Designing a minibinder against a Nitrospina peptidase C-terminal domain protein

The starting design was a 65-residue minibinder that lay along the strands of its target, a peptidase C-terminal archaeal/bacterial domain-containing protein from Nitrospina. The target sequence may represent just one domain of that protein. All structures and binding outcomes here were predicted by a model, and none was measured in an experiment.

Target sequence: MMRLFAAILLGMLVCTPAWAGQKSVELTASIPAHEWNSTRLQNVYQGSTLNFELTSDEEIRVLLLDKEGFQKYPQIDRALFQSVASHEIKFSVITPKSGDYYLVVDNTAGDLQVHYLARIEARTNVMAEKSRPWVMAHR

Starting binder sequence: MAWKEVQAPFPGGSDDNAVTILLPPRDGDELIVRLTDDEGRRATYEYRFDADRDEFVLLRYREER

This is the structural model for those sequences.
Amino acid sequence: MMRLFAAILLGMLVCTPAWAGQKSVELTASIPAHEWNSTRLQNVYQGSTLNFELTSDEEIRVLLLDKEGFQKYPQIDRALFQSVASHEIKFSVITPKSGDYYLVVDNTAGDLQVHYLARIEARTNVMAEKSRPWVMAHR
Amino acid sequence: MAWKEVQAPFPGGSDDNAVTILLPPRDGDELIVRLTDDEGRRATYEYRFDADRDEFVLLRYREER
Repeated sequence: MMRLFAAILLGMLVCTPAWAGQKSVELTASIPAHEWNSTRLQNVYQGSTLNFELTSDEEIRVLLLDKEGFQKYPQIDRALFQSVASHEIKFSVITPKSGDYYLVVDNTAGDLQVHYLARIEARTNVMAEKSRPWVMAHR
Repeated sequence: MAWKEVQAPFPGGSDDNAVTILLPPRDGDELIVRLTDDEGRRATYEYRFDADRDEFVLLRYREER
């Protein structure tokens, strides 16, 4: 049975992608004393909502940077988010442009190795494609 | 100091989406990445840095349905 449901969607089309636009990452890592690392989220669409939650056994500082900002790090001109040092950091941003985004976890002020857990969720808005049936065919 | 790059693709192969971690190499450091794609498929990568090979070595890969 097709579906009425289908009707709604073909409406659908609607937009399809509401669910297709959500991905998540759970990352467990360590950083030596006086070091930092980064996690690149590749090809995030403009207008996506990124949610971050980090917890750690020692204080860390967290930043979210676009590609241009990351190329200058540890020099910070502007960041989409920048925390104070903490054991728990939680934030959300809406991406202003499509591209790569870098989550920096910075232990450079720390004298001990840090172990952290990061949970990242990316939810993409679907407005870009409210389109036409042929696009649906490709599914 | 030459940082290492570890790339973890989402399961399902839907293209260009991947997570890349850039981190300092230190012998014995572990890195665990769990990815869930937009269809609910999950993959887990477990790495450890091996100083003799100068790289993060994949110790375990698992997909879940």

The binder sat on the target mainly by pairing backbones. Along its second strand and the preceding loop, Ala18, Thr20 and Leu22 made backbone hydrogen bonds with target Gln42, Arg40 and Ser38. Along its third strand and the following loop, Ile32, Arg34, Thr36 and Asp38 did the same with target Thr28, Glu26, Ser24 and Gln22. Binder Val19 and Leu35 rested against target Val25, and binder Glu5 and Arg34 formed salt bridges with target Arg40 and Glu26, respectively. In each trial, swaps were made in the incumbent, the best design up to that point, and the result was compared with it.

Trial 1. Swapping binder Pro24 to Ala gave a predicted gain. The proline, in the loop after the second strand, had leaned on target Pro32 and Glu35, and alanine kept only the Glu35 contact. Nearby, however, binder Leu23 came to rest against target Asn37, and binder Arg26 formed a hydrogen bond to target Gln113. Proline restricts the backbone, so removing it may have let the neighbouring residues settle more comfortably. Ala24 was carried forward.

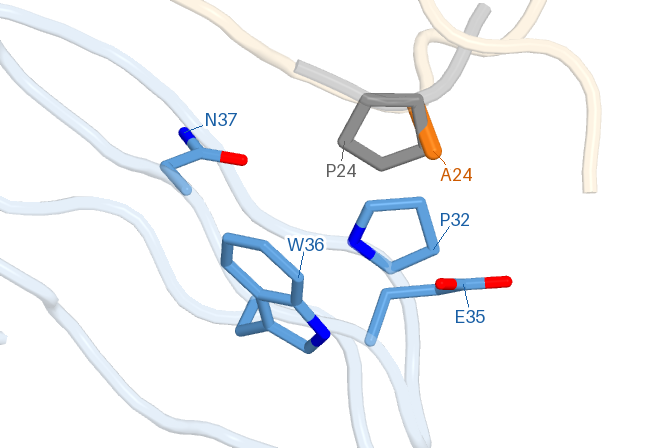
Binder Pro24 to Ala near target Pro32, Glu35, Trp36 and Asn37, with the old side chain in gray, the new one in orange and target residues in blue. Each close-up shows one of several predicted models, with close polar atoms joined by dashes; the description keeps to bonds found in a majority of the models.

Trial 2. Glu5 to Arg, Asn17 to Phe and Arg26 to Asn together left predicted affinity about where it was. On the first strand, Arg5 could not replace the salt bridge that glutamate had made with target Arg40. Phe17 traded a loop hydrogen bond to target Lys23 for nonpolar contact with Lys23, Gln42 and Val44. Asn26 still touched target Pro32 but lost the bond to Gln113, and the salt bridge from binder Arg34 to target Glu26 also disappeared. The added packing may have offset the polar losses, or those contacts may have been worth little. The incumbent stayed.

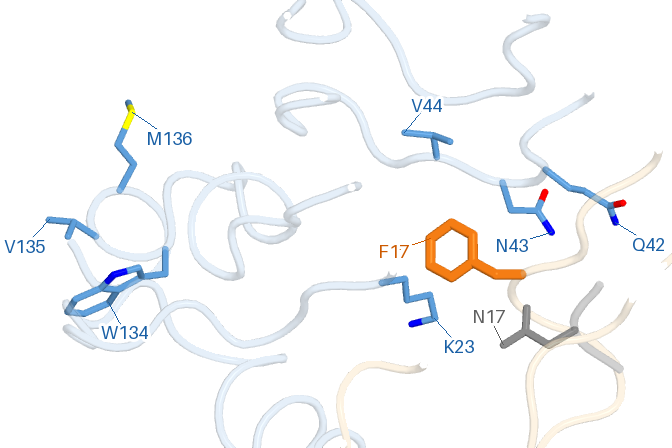
Binder Asn17 to Phe, shown with target residues including Lys23, Gln42, Asn43 and Val44.

Trial 3. Ala24 to Ser, Glu30 to Phe and Ile32 to Leu were predicted to be harmless as a set, without improving on the incumbent. The serine hydroxyl made a hydrogen bond to target Glu35, where alanine had simply rested against it. On the third strand, Phe30 only grazed target Thr28, Ala29 and Ser30, as glutamate had, and Leu32 kept the backbone pairing with Thr28. The new hydrogen bond brought no evident benefit, perhaps because water could serve those polar groups equally well.

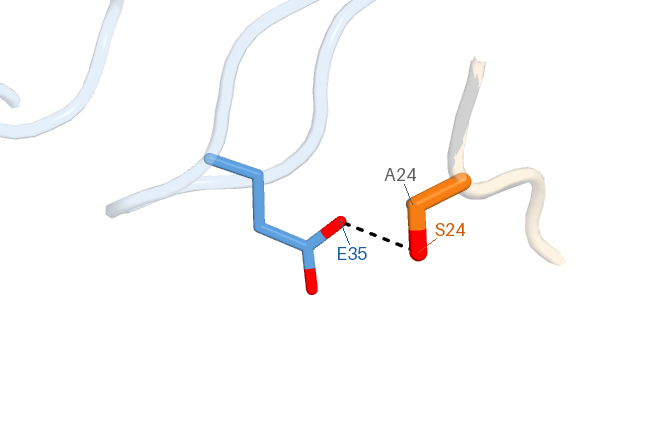
Binder Ala24 to Ser beside target Glu35.

Trial 4. With Thr20 to Asn, Arg26 to Ser and Asp29 to Glu, the binder was predicted to bind more weakly. Asn20 retained the backbone pairing and packing with target Arg40 but lacked threonine's additional hydrogen bond to it. The short Ser26 lost contact with target Pro32 and scarcely reached Gln113, while Glu29 moved its hydrogen bond from Gln113 to target Ser30. Binder Ala24 picked up a contact with Pro32. The hold on both Arg40 and Gln113 had thus loosened, and either could have contributed. All three swaps were dropped.

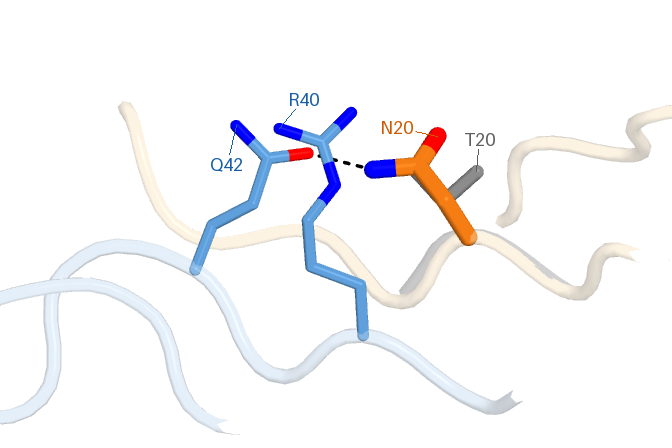
Binder Thr20 to Asn with target Arg40 and Gln42.

Trial 5. Lys4 to Tyr made no appreciable difference to predicted binding. Neither side chain at this first-strand position kept up any contact with the target, so the aromatic ring had nothing there to lie against. The hydrogen bond from binder Arg26 to target Gln113 vanished at no apparent cost. Lys4 was retained.

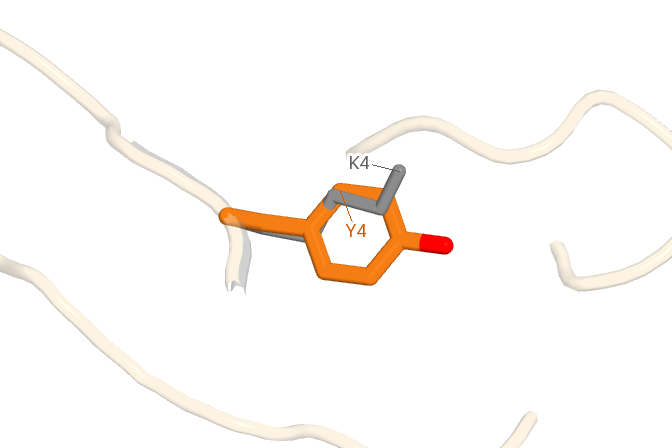
Binder Lys4 to Tyr, with no target residue close enough to be drawn.

Trial 6. After Pro9 to Leu, predicted affinity held level. This loop position stayed clear of the target with either residue. Its neighbour Phe10 gained contact with target Val25, while binder Glu5 lost its salt bridge to target Arg40. Removing the proline seemed to shift this stretch of the binder without a net benefit, and the incumbent was unchanged.

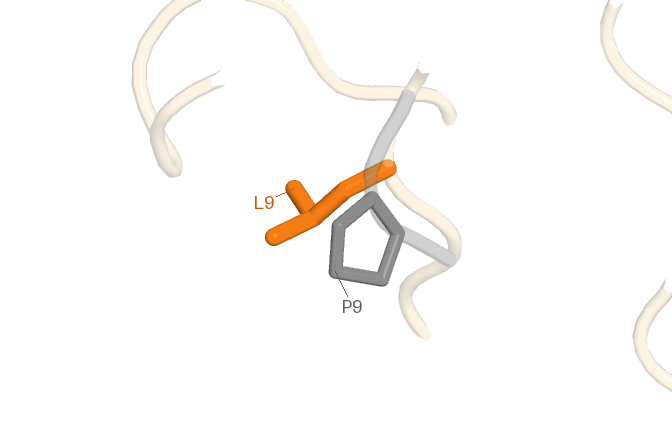
Binder Pro9 to Leu, with no target residue within drawing range.

Trial 7. Thr36 to Asp came out about even with the incumbent by the computed score. The third-strand backbone still paired with target Ser24, and the aspartate added a further hydrogen bond to that residue. A carboxylate must shed some bound water to make such a bond, which may explain why it earned nothing. The swap was not kept.

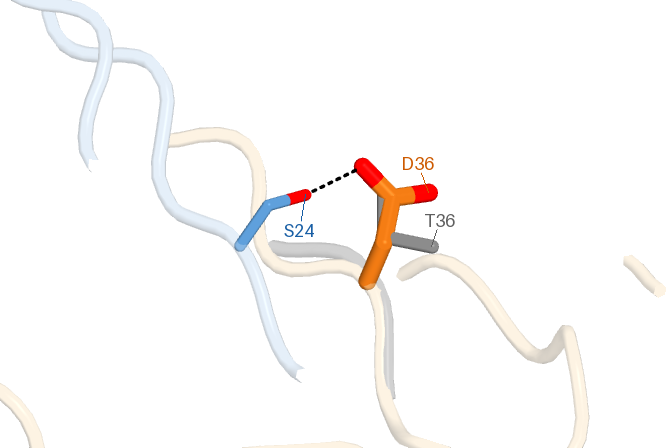
Binder Thr36 to Asp opposite target Ser24.

Trial 8. Ile32 to Leu, this time alone, was predicted to be neutral. Both residues met target Thr28 through the backbone of the third strand. Moving the branch point of the side chain left that pairing intact, and Ile32 stayed.

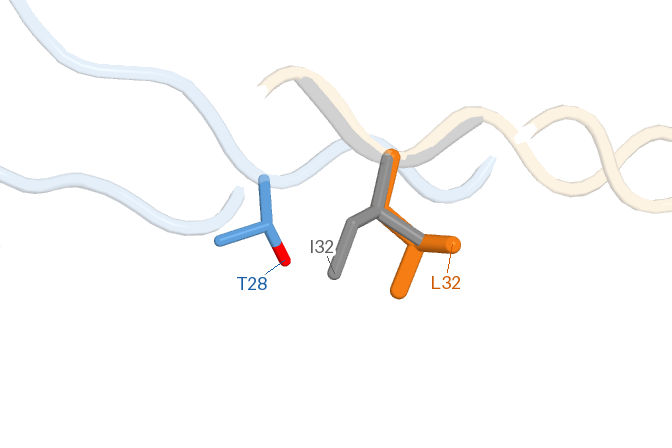
Binder Ile32 to Leu opposite target Thr28.

Trial 9. Ile32 to Val produced neither a predicted gain nor a loss. Valine is a carbon shorter but, like isoleucine, suits a strand, and it preserved the backbone pairing with target Thr28. Together with the leucine result, this suggested that the main chain did the work at this position. The incumbent stood.

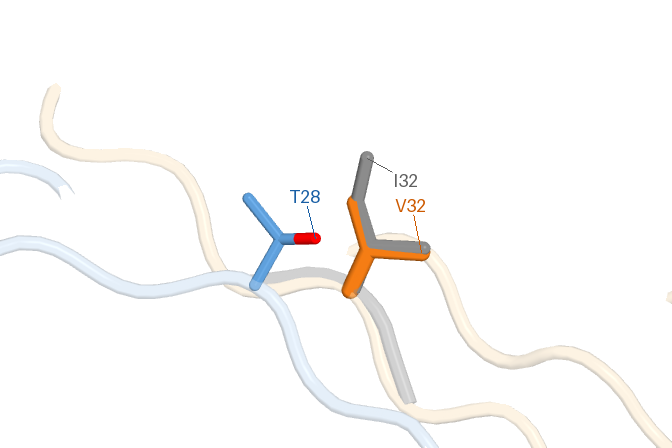
Binder Ile32 to Val opposite target Thr28.

Trial 10. With Arg26 to Val, the binder was predicted to bind about as tightly as before. Valine maintained the loop's contact with target Pro32 but had no polar group to offer Gln113. This single swap indicated that arginine's hydrogen bond was dispensable, and so was probably not the main reason for the gain in trial 1. Arg26 remained in place.

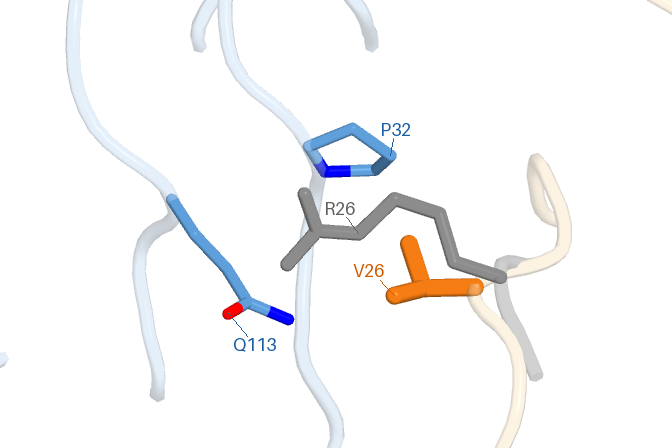
Binder Arg26 to Val near target Pro32 and Gln113.

Trial 11. Predicted affinity rose with Trp3 to Arg. The tryptophan, in the loop at the binder's N-terminus, had lain against target Trp36. Arginine preserved that contact, hydrogen-bonded to the backbone of Trp36 and formed a salt bridge with target Glu35. Its long aliphatic stem and charged tip appeared well matched to a patch with an aromatic ring beside an acid. The gain came even though binder Glu5 lost its bridge to target Arg40 and binder Arg26 its bond to target Gln113. Arg3 joined Ala24 in the incumbent.

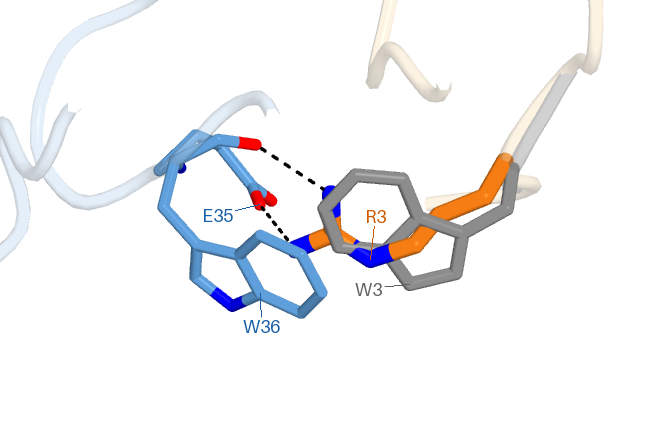
Binder Trp3 to Arg with target Glu35 and Trp36.

Trial 12. Thr20 to Ser, Leu23 to His and Arg34 to Tyr added up to a predicted loss. Ser20 kept only the backbone pairing with target Arg40, giving up threonine's packing and extra hydrogen bond. At the end of the second strand, His23 still touched target Asn37 and added a bond to the backbone of Ser30. Tyr34 lay against target Glu26 but could not form arginine's salt bridge. Elsewhere, binder Asn17, Ala18 and Ala24 gained contacts with target Asn43, Gln42 and Pro32, respectively. The weaker side-chain contacts with Arg40 and Glu26 were plausible causes, though no swap was isolated. The set was discarded.

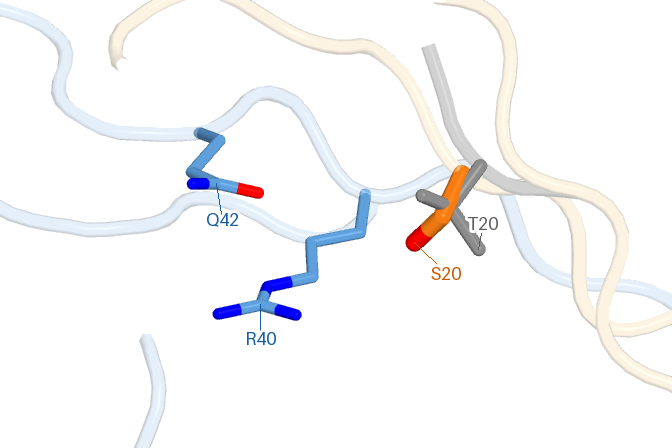
Binder Thr20 to Ser with target Arg40 and Gln42.

Trial 13. Gly12 to Arg left the binding prediction essentially unchanged. This loop residue had no lasting contact with the target before or after. Unlike Arg3, the new arginine found no partner for its charge, and it was not adopted.

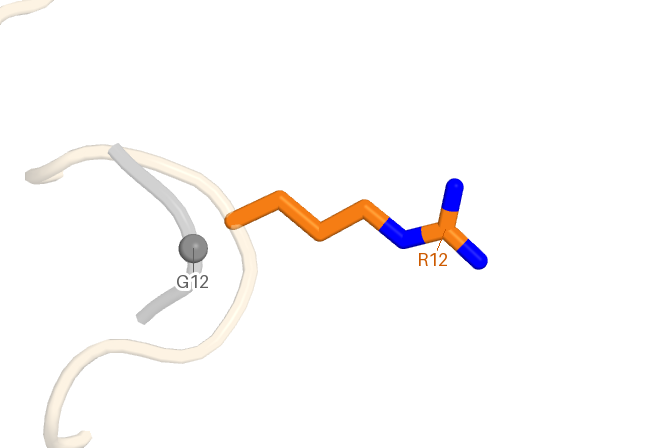
Binder Gly12 to Arg, with no target residue near enough to be shown.

Trial 14. The combination of Phe10 to Ala, Leu22 to Trp and Ile32 to Phe was neither superior nor inferior by the computed score. Ala10 lost the loop's contact with target Lys23. Trp22 left target Trp36, where leucine had rested, and spread over Ser38, Arg40 and Tyr102, while Phe32 added contact with target Glu26 and Thr28. Both kept their backbone pairing. Binder Asp15 and Asp16 also gained backbone bonds to target Gln42 and Asn43, and binder Ile21 reached target Leu27. The strands evidently had room for large rings, but any benefit may have been cancelled by the contacts given up. The incumbent was kept.

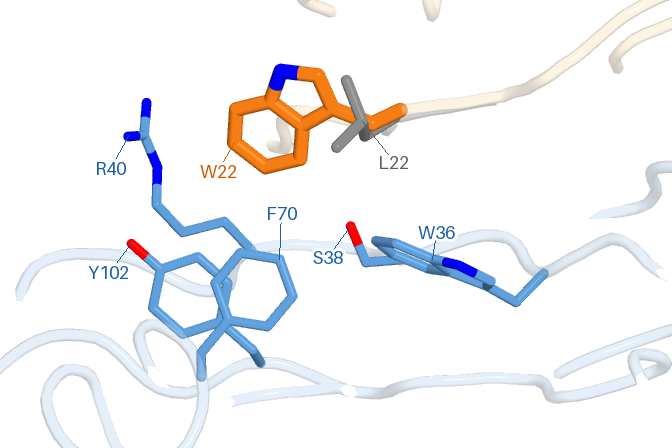
Binder Leu22 to Trp among target Trp36, Ser38, Arg40, Phe70 and Tyr102.

Trial 15. Ala18 to Leu, Leu23 to Trp and Asp38 to Lys were predicted to be harmful in combination. Leu18 merely brushed target Arg40 and Gln42, as alanine did in the incumbent. Trp23 extended its contacts from target Asn37 to Ala29 and Ser30, with a hydrogen bond to the Ser30 backbone, and binder Arg26 regained its bond to target Gln113. Lys38, in the loop after the third strand, kept the backbone pairing with target Gln22 but lost aspartate's contact with Gly21 and Lys23. A positive charge near target Lys23 may have been unwelcome, although either bulky swap could also have been responsible. None was carried forward.

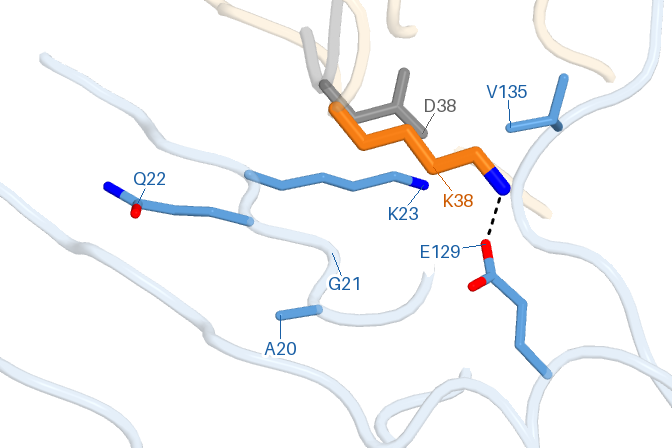
Binder Asp38 to Lys, shown with target residues including Gly21, Gln22 and Lys23.

Trial 16. With Ala8 to Val, Pro9 to Leu and Asn17 to Asp, the binder was predicted to bind more tightly. Positions 8 and 9, at the end of the first strand and the start of the next loop, stayed out of contact with the target. Asp17 turned asparagine's hydrogen bond with target Lys23 into a salt bridge. Binder Phe10 reached target Val25, as in trial 6, and binder Asp15 and Asp16 made backbone bonds to target Gln42 and Asn43. The charge pairing was the most direct explanation, especially as Leu9 alone had been neutral in an earlier incumbent, but Asp17 was not tested separately. All three swaps entered the incumbent.

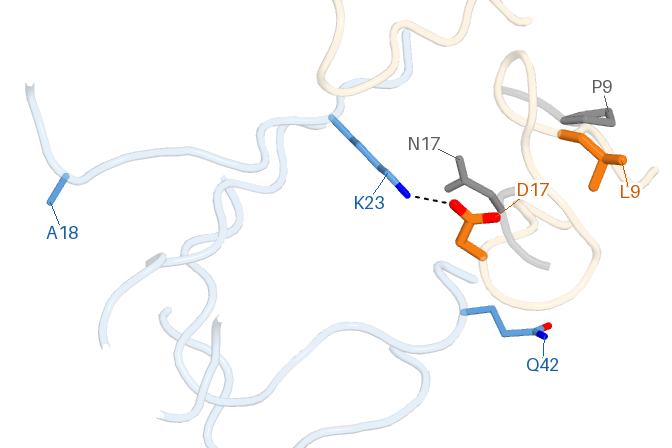
Binder Asn17 to Asp and Pro9 to Leu, with target Ala18, Lys23 and Gln42.

Trial 17. Predicted affinity fell with Ala18 to Ile, Val19 to Phe and Arg34 to Glu. Ile18 lost the backbone pairing that alanine now made with target Gln42. On the second strand, Phe19 reached beyond valine's partner, target Leu41, to Val25, Thr39 and Ile120. Glu34 kept its backbone bonds but replaced the salt bridge to target Glu26 with two negative charges close together. Binder Asp16 lost its bond to target Asn43 and binder Thr20 its packing against target Arg40, while binder Ala24 gained contacts with target Pro32 and Asn37. Charge repulsion and a disturbed strand edge could each have outweighed the extra hydrophobic contact. The swaps were rejected.

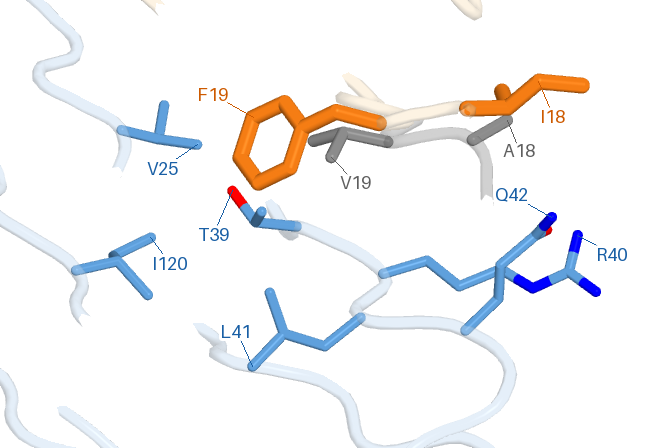
Binder Val19 to Phe and Ala18 to Ile, with target Val25, Thr39, Arg40, Leu41, Gln42 and Ile120.

Trial 18. Thr20 to His was predicted to be harmless, though no improvement. Histidine reproduced threonine's backbone pairing, packing and extra hydrogen bond with target Arg40, and also bonded to target Gln42. The salt bridge from binder Glu5 to Arg40 returned. Asparagine and serine had both lost the extra bond to Arg40 in designs predicted to be weaker, so preserving it may have mattered more than adding others. Thr20 stayed.

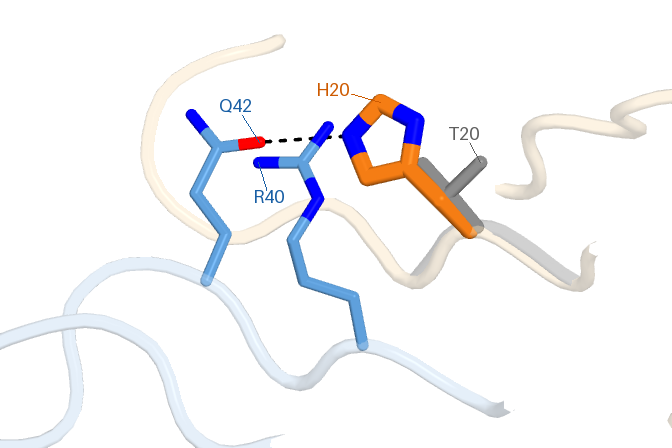
Binder Thr20 to His with target Arg40 and Gln42.

The best design overall was the incumbent from trial 16, carrying Trp3 to Arg, Ala8 to Val, Pro9 to Leu, Asn17 to Asp and Pro24 to Ala. It was predicted to bind far more tightly than the starting design, and its interface was modelled with confidence.

Final binder sequence: MARKEVQVLFPGGSDDDAVTILLAPRDGDELIVRLTDDEGRRATYEYRFDADRDEFVLLRYREER

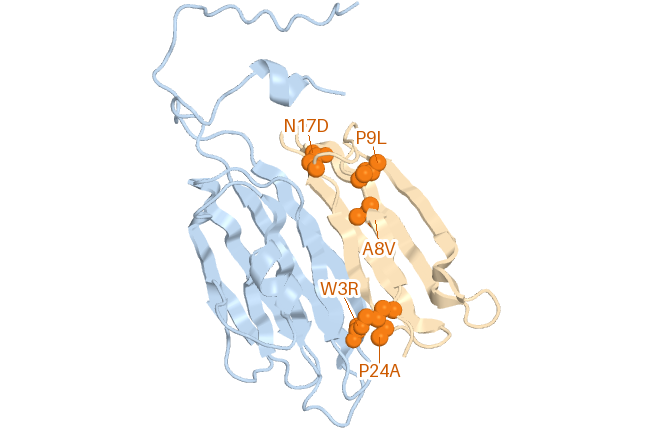
The whole final complex, with the target in pale blue, the binder in pale orange and the side chains that differ from the start as orange spheres.

For this target, the predictions favored a binder that paired its backbone with two target segments, Gln22 to Thr28 and Ser38 to Gln42, using binder positions 32, 34, 36 and 38 for the first and 18, 20 and 22 for the second. Hydrophobic residues at binder positions 19, 22, 33 and 35 covered target Leu41, Trp36, Leu27 and Val25. The best-supported side-chain choices, each tested alone, were arginine at 3, facing target Glu35 and Trp36, and alanine in place of proline at 24. Evidence from combined swaps also favored an acid at 17 for target Lys23 and arginine at 34 for target Glu26. Position 20 suited threonine or histidine, which could both lie against target Arg40 and hydrogen-bond to it. Positions 4, 12, 26, 32 and 36 tolerated the single swaps tried there.

The predictions argued against placing like charges together, as with glutamate at 34 or lysine at 38, and against serine or asparagine at 20 and larger residues at 18 or 23, although all of these appeared only alongside other swaps. Extra hydrogen bonds or aromatic bulk did not reliably raise predicted affinity.